# Tuning a nanobody against an ArsR family regulator

The target is a bacterial ArsR family transcriptional regulator, and the binder is a 124-residue nanobody.

Target sequence: MKHLSEEILEEWAELLKALAHPIRLRILATLIEGRQCVKNLSELLKISQPNVSQHLGILRNKGIVGCKRDGSVVCYYIKDERALKIYEILSKEVTKWQETSSH

Starting design: QVQLQESGGGLVQPGGSLRLSCAASGFFVREYAMSWVRQAPGEGREWVSGISGITGSTDYADSVKGRFTIARDNVKNTLYLLMDSLKSDDTAVYYCAKGYMGLDMRDLSNIDSWGQGTQVTVSS

Co-folded model of the target and the binder:
């Protein structure tokens, strides 16, 4: 099939490393499943603002999310659709195993 | 290469119905925030409706809520706008619009790509 260069494999690894954190996955879930321009992610996720900002920085630096100014706040968006595809694969697993009415 | 091609516009009487289609190529509609935007004669562009997210969450401008339905067909990679109970105020060119998932498409500066538009005229 397709030839896999070292550069391609490194790029894939960096993508996967950028996604490999519970907080970053929660940020992605919010952007993918939520309303447009989710503001105040720290309050929504119940995580300190410096902590959320650090994780958004990681996602942004790897090109996974982009940002755009909306008045006095910054809104984030999915820039790399591969992150959405990976999240989708993972979310199908949860649907298969959903057996509790937990909150 | 990203392309959006609208169709289905035309002349209808007040109270009539139309279905607009937007065939997309170069990307999958399921992976982006998609919307319909209209421009009435002599006016600016007005966001009408949007669909976004894996679940296909929809939203509508107050002026069309209850009369218009946005839908997408991920197999045909097509966006639809079903317009019922049409009024003269709905006369406009209707544009299909694409933006990144996460951005508010009601802010038209967030739109990444536009279609060519299709004319809808509501008159007696």

The starting design lays its CDR3 loop along the target's strands, near Lys68 and Tyr77, while CDR1 and CDR2 meet the helices carrying Ile32 and Glu81 to Glu88. Numbering runs sequentially along each chain and follows no antibody scheme.

All structures and outcomes here are computed, and none has been confirmed by experiment. Each step makes substitutions in the best binder so far, called the incumbent.

## Step 1: Gly102Gln

In CDR3, Gly102 shares a backbone hydrogen bond with target Cys37. Does Gly102Gln make the modelled binder stickier?

Result: No, it is predicted to be far less sticky, and the starting design stays. No reliable binding arrangement emerges. Glycine has no side chain, so it probably fits a space or backbone shape that glutamine cannot.

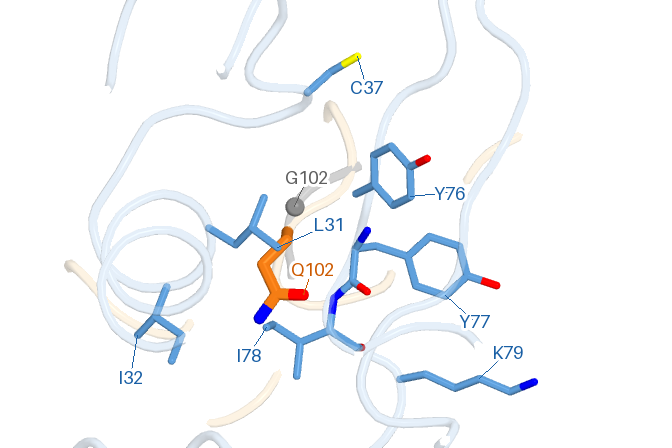
Gly102Gln laid onto the earlier pose, with the old residue in gray, the new in orange, and target residues including Cys37 and Tyr77 in blue. Here and below, any dashes link polar atoms that lie close in one sampled model; the text follows the consensus of the predictions, so the two can differ.

## Step 2: Glu31Tyr

Glu31 in CDR1 forms a salt bridge with target Lys85 but sits near the like-charged Glu81. True or false: Glu31Tyr changes predicted binding very little.

Result: False; predicted binding improves greatly, and this variant becomes the incumbent. Tyr31 lies against target Glu81, Leu84 and Lys85 and hydrogen-bonds to Glu88. Covering the helix while removing a repulsion likely outweighs the lost salt bridge. Elsewhere, binder Tyr32 and Met105 gain hydrogen bonds to target Glu81 and Arg35 respectively, while Gly102 loses its bond to target Cys37.

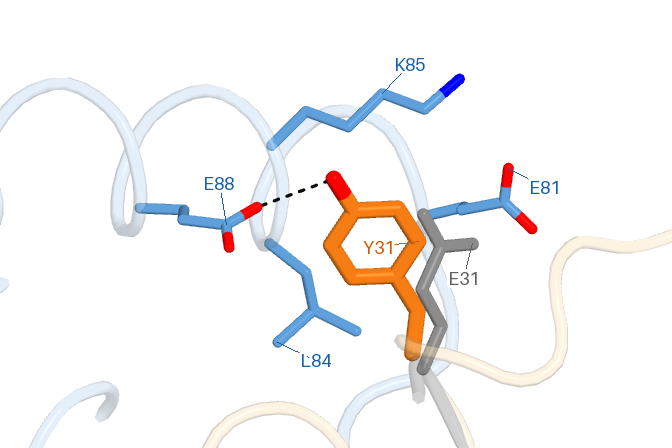
Glu31Tyr beside target Glu81, Leu84, Lys85 and Glu88.

## Step 3: Met101Phe

Met101 in CDR3 nestles against target Ile32 and Leu84, and its backbone pairs with that of Ile78. Does Met101Phe compromise modelled recognition of the target?

Result: Yes, predicted recognition is severely compromised, so methionine stays. Phenylalanine reaches the same hydrophobic pair, but the Ile78 bond disappears, as does binder Asp59's salt bridge with target Arg35. A rigid ring may fit poorly where a flexible chain can adapt.

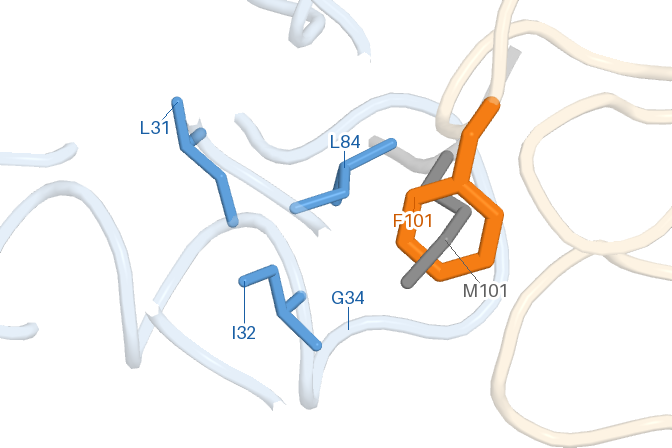
Met101Phe among target Leu31, Ile32 and Leu84.

## Step 4: Thr55Arg/Leu103Phe

Thr55 in CDR2 grazes target Ile32 and Glu33, while Leu103 in CDR3 rests on target Tyr77. Classify the effect of Thr55Arg/Leu103Phe on predicted affinity: enhancing, neutral, or detrimental?

Result: Strongly detrimental, and the pair is dropped. The binder can no longer be placed with confidence. Both new side chains are larger and could crowd the interface, but their effects cannot be separated.

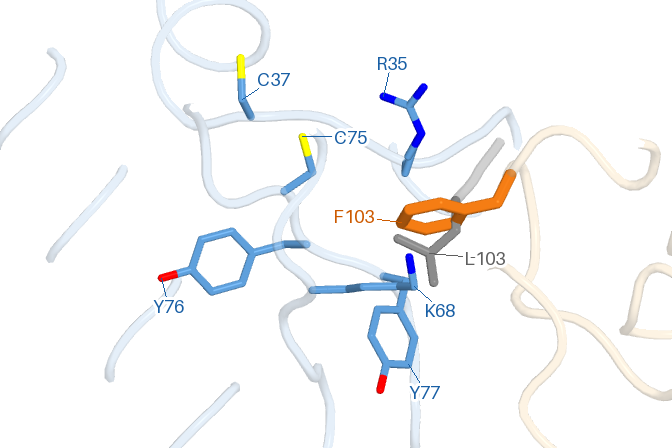
Leu103Phe near target Lys68, Cys75 and Tyr77.

## Step 5: Phe27Arg

Phe27 in CDR1 makes only glancing contact with target Glu81. Is Phe27Arg expected to make the binder stickier?

Result: No, far less sticky in the prediction, so the incumbent holds. Arg27 forms a salt bridge with target Glu81, yet binder Met105 loses its hold on target Arg35. Phenylalanine may support the shape of CDR1, a role that an added charge pair would not replace.

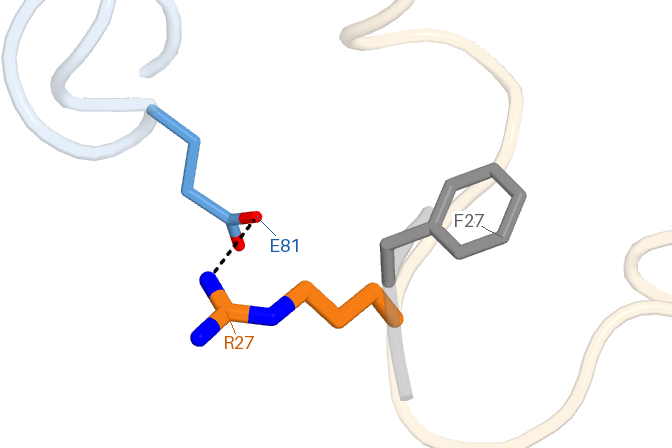
Phe27Arg next to target Glu81.

## Step 6: Phe28Ile/Thr55Ile

Phe28 in CDR1 leans on target Glu81 and Lys85, and binder Thr55 skims target Ile32 and Glu33. True or false: Phe28Ile/Thr55Ile changes computed binding very little.

Result: True, and the incumbent remains. Ile28 keeps only the contact with target Glu81, while Ile55 settles more closely against target Ile32 and Glu33. A small loss may offset a small gain, or neither may matter much.

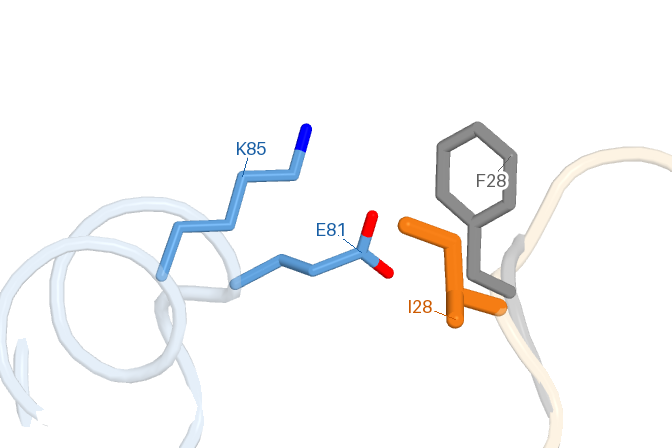
Phe28Ile with target Glu81 and Lys85.

## Step 7: Tyr31Trp

Binder Tyr31 covers target Glu81, Leu84 and Lys85 and hydrogen-bonds to Glu88. Does Tyr31Trp compromise predicted recognition?

Result: Yes, it is compromised, and tyrosine is kept. Tryptophan touches all four residues but lacks the hydrogen bond, and binder Met101 loses contact with target Leu84. Tyrosine's hydroxyl and smaller ring seem to suit this helix better.

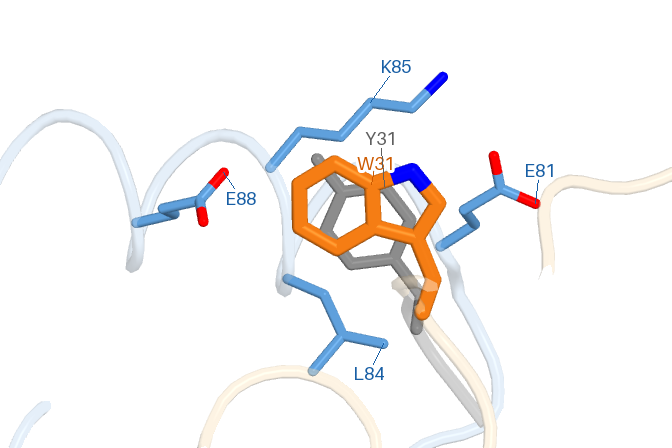
Tyr31Trp against target Glu81, Leu84, Lys85 and Glu88.

## Step 8: Ser109Gln

Ser109 in CDR3 hydrogen-bonds to target Lys68 through both backbone and side chain. Is Ser109Gln enhancing, neutral, or detrimental for computed affinity?

Result: Neutral, so serine stays. Glutamine retains only the backbone bond to target Lys68, which suggests that the serine hydroxyl contributes little.

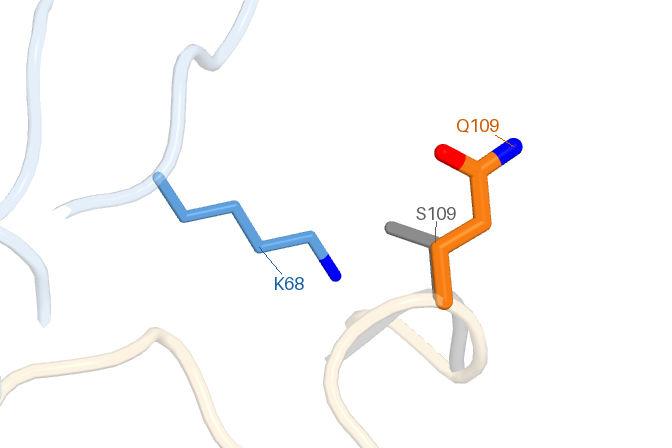
Ser109Gln beside target Lys68.

## Step 9: Met105Gly

Met105 in CDR3 lies against target Arg35, and their backbones share a hydrogen bond. Does Met105Gly make the modelled binder stickier?

Result: No, it is predicted to be much less sticky and is set aside. The model finds no dependable pose. Glycine removes the side chain and frees the backbone, so it may leave the loop too loose to hold its binding shape.

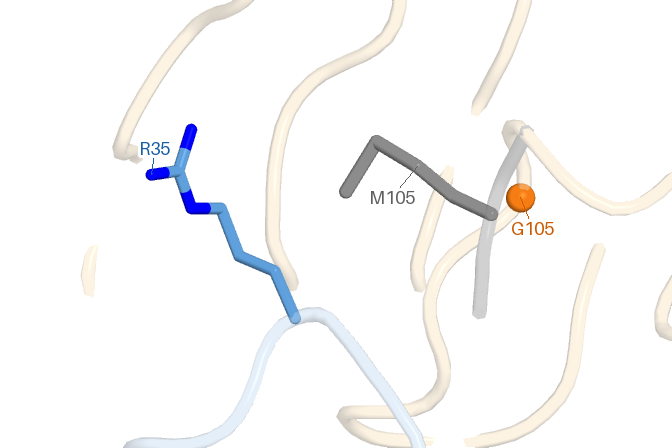
Met105Gly laid onto the earlier pose, with target Arg35.

## Step 10: Tyr31Gln/Ser109Gln

Binder Tyr31 spans the target helix from Glu81 to Glu88, and binder Ser109 bonds to target Lys68. True or false: Tyr31Gln/Ser109Gln changes predicted binding very little.

Result: False; predicted binding deteriorates sharply, and the incumbent stands. No trustworthy pose remains to inspect. Because Ser109Gln alone is neutral, losing the tyrosine is the likely cause.

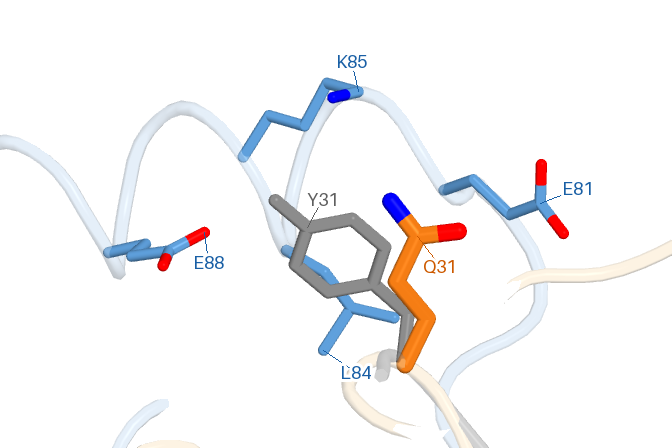
Tyr31Gln near target Glu81, Leu84, Lys85 and Glu88.

## Step 11: Met101Trp

Binder Met101 touches target Ile32 and Leu84 and bonds to the backbone of Ile78. Does Met101Trp compromise computed recognition?

Result: Yes, severely, and methionine is retained. Tryptophan keeps all those contacts, but binder Asp59 and Met105 let go of target Arg35. Both aromatic replacements at this position disturb contacts with that arginine, so bulk displacing nearby parts of the binder is a plausible shared cause.

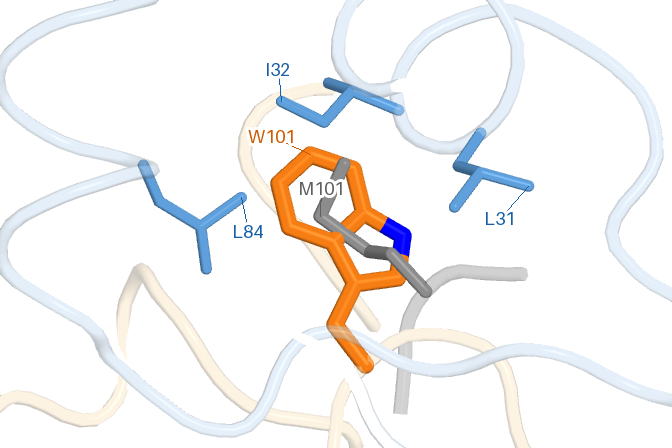
Met101Trp among target Leu31, Ile32 and Leu84.

## Step 12: Tyr31Asn

The ring of binder Tyr31 meets target Glu81, Leu84 and Lys85, with a hydrogen bond reaching Glu88. Classify Tyr31Asn by predicted affinity: enhancing, neutral, or detrimental?

Result: Strongly detrimental, so tyrosine stays. Asparagine contacts only target Leu84. Although it can form hydrogen bonds, it appears too short to reach target Glu88 and too small to cover the helix.

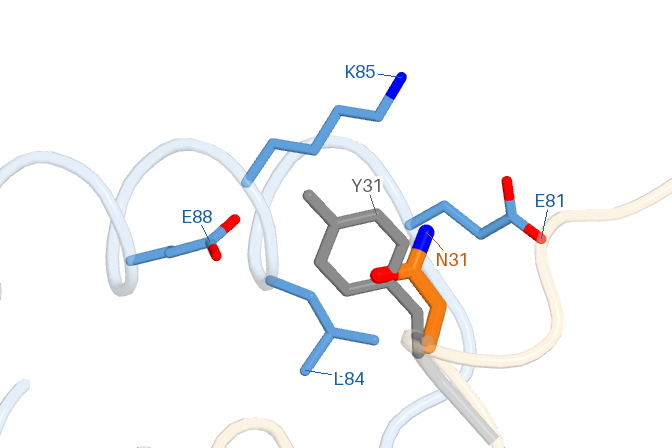
Tyr31Asn facing target Glu81, Leu84, Lys85 and Glu88.

## Step 13: Phe28Glu/Met105Phe

Binder Phe28 rests on target Glu81 and Lys85, while binder Met105 holds target Arg35 through packing and a backbone bond. Is Phe28Glu/Met105Phe expected to make the binder stickier?

Result: Yes, it is predicted to be stickier, and both substitutions enter the incumbent. Glu28 forms a salt bridge with target Lys85, despite the nearby negative charge of Glu81. Phe105 preserves both interactions with target Arg35, and binder Arg106 gains a hydrogen bond to target Gln36. The benefit could come from the charge pair, the ring, or both.

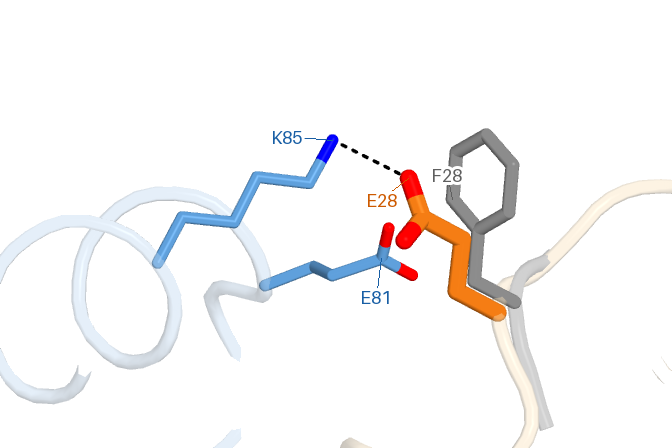
Phe28Glu with target Glu81 and Lys85.

## Step 14: Leu103Glu

Binder Leu103 sits against Tyr77 on a target strand. True or false: Leu103Glu changes modelled binding very little.

Result: False; modelled binding deteriorates greatly, and leucine is kept. Glutamate still touches target Tyr77, but binder Thr58 and Phe105 each lose a contact with target Arg35. Partly burying a charge where leucine sat is probably costly, since glutamate must shed water without gaining a salt bridge.

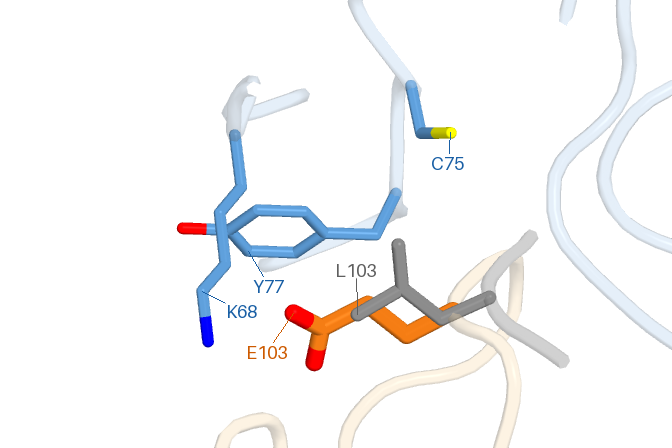
Leu103Glu near target Lys68, Cys75 and Tyr77.

## Step 15: Glu28Thr/Thr55Asp

Binder Glu28 pairs with target Lys85 close to Glu81, and binder Thr55 now rests on target Glu33. Does Glu28Thr/Thr55Asp compromise predicted recognition?

Result: Yes, and neither substitution is carried forward. Thr28 trades the salt bridge for hydrogen bonds to target Glu81, while Asp55 has no lasting contact. Binder Ile54 slips from target Ile32, and binder Met101 loses its bond to target Ile78. The missing salt bridge or repulsion between aspartate and target Glu33 could be responsible.

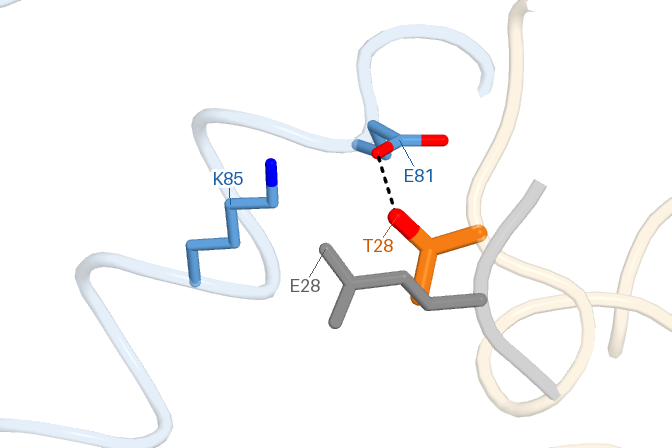
Glu28Thr beside target Glu81 and Lys85.

## Step 16: Tyr31Lys/Phe105His

Binder Tyr31 lies across target Glu81, Leu84, Lys85 and Glu88, and binder Phe105 against target Arg35. Is Tyr31Lys/Phe105His enhancing, neutral, or detrimental for computed affinity?

Result: Strongly detrimental, leaving the incumbent in place. The binder's position becomes uncertain. Losing tyrosine could explain this, given the other variants at position 31, but histidine may also contribute.

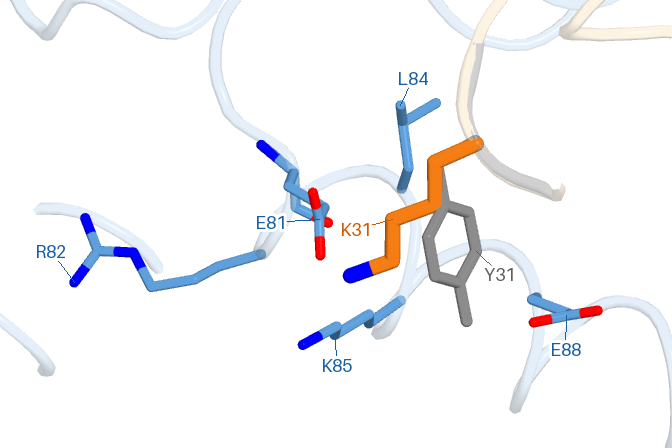
Tyr31Lys laid onto the earlier pose, near target Glu81, Leu84, Lys85 and Glu88.

## Step 17: Ser52Arg

Ser52 in CDR2 only brushes target Ile32, Gly34 and Arg35. Does Ser52Arg make the modelled binder stickier?

Result: Yes, it is predicted to be stickier and becomes the incumbent. Arg52 lies along target Arg35 and hydrogen-bonds to its backbone. That added reach apparently outweighs both the closeness of two positive charges and the contacts that binder Thr58, Phe105 and Arg106 lose with this target loop.

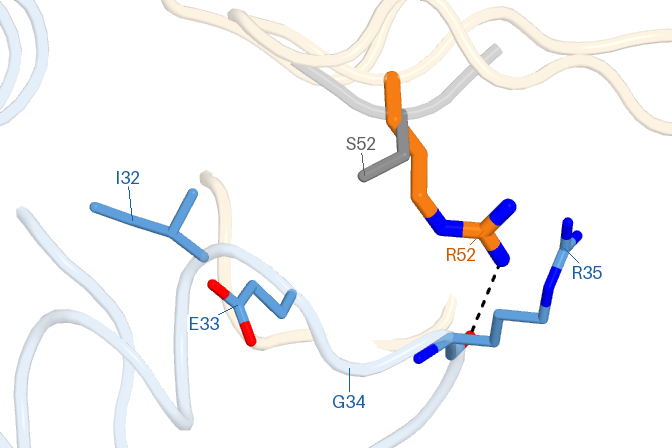
Ser52Arg alongside target Ile32, Glu33, Gly34 and Arg35.

## Step 18: Leu103Tyr

Target Tyr77 remains the packing partner of binder Leu103. True or false: Leu103Tyr changes predicted binding very little.

Result: False; predicted binding deteriorates, so leucine stays. Tyrosine reaches target Lys68 and Cys75 as well as Tyr77, but binder Tyr100 loses contact with target Lys79. The larger ring may gain its new neighbors at the expense of the loop's overall fit.

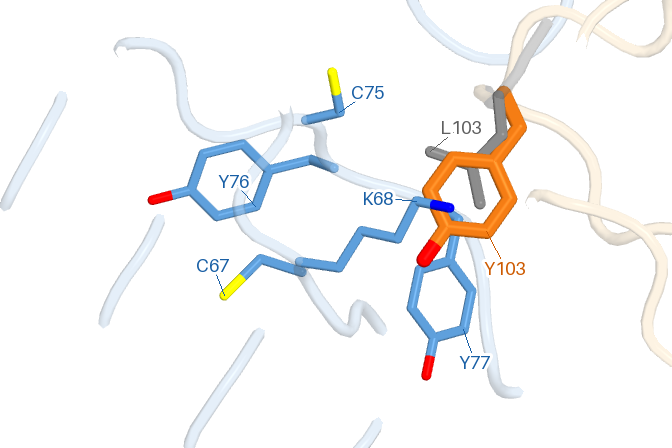
Leu103Tyr against target Lys68, Cys75 and Tyr77.

## Step 19: Ser57Asp

Ser57 in CDR2 is just within reach of target Arg35. Does Ser57Asp compromise computed recognition?

Result: No, computed recognition is essentially unaffected, and the incumbent remains. Aspartate forms no stable contact with the target, even with an opposite charge nearby. The position is probably too peripheral for this substitution to matter.

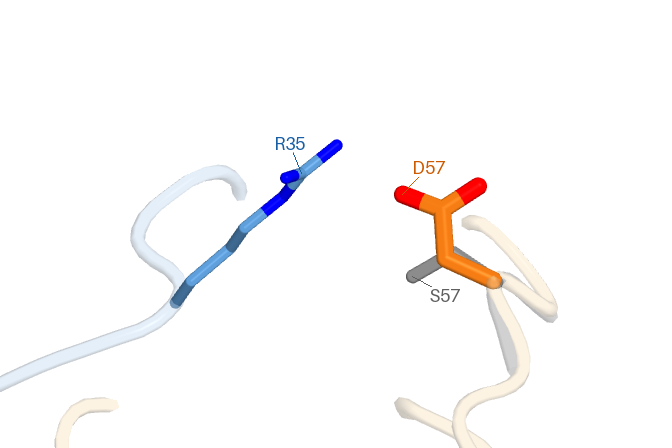
Ser57Asp near target Arg35.

## The highest-ranked design

The best variant carries Phe28Glu/Glu31Tyr/Ser52Arg/Met105Phe. Its predicted binding is far better than that of the starting design, and its interface is modelled with confidence.

Final sequence: QVQLQESGGGLVQPGGSLRLSCAASGFEVRYYAMSWVRQAPGEGREWVSGIRGITGSTDYADSVKGRFTIARDNVKNTLYLLMDSLKSDDTAVYYCAKGYMGLDFRDLSNIDSWGQGTQVTVSS

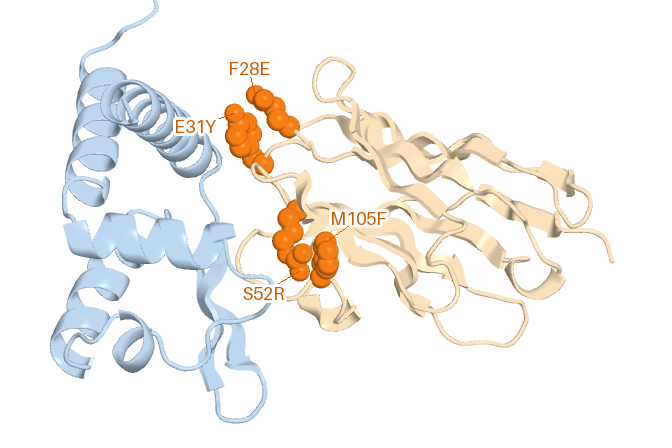
The whole final complex, with the target in pale blue, the binder in pale orange, and side chains that differ from the start as orange spheres.

## What this target wants from a binder

On the target helix from Glu81 to Glu88, the predictions favor tyrosine at binder position 31, where it combines broad packing with a hydrogen bond. Tryptophan does worse, and asparagine and glutamate far worse. Flanking salt bridges link binder Arg30 to target Glu88 and binder Glu28 to target Lys85, though neither is tested alone.

In CDR3, the predictions favor nonaromatic hydrophobic side chains at two sites: Met101 against target Ile32 and Leu84, and Leu103 against target Tyr77, with glycine between them. Binder position 105 accommodates methionine or phenylalanine and fares poorly as glycine. At target Arg35, the preferred design adds the long side chain of binder Arg52 to the salt bridge from binder Asp59.

The predictions argue against rings at binder position 101, glutamine at 102, glutamate or tyrosine at 103, and arginine in place of Phe27, whereas positions 57 and 109 tolerate the substitutions tried. A new contact alone does not assure better predicted binding, so weigh it against what shifts across the rest of the interface.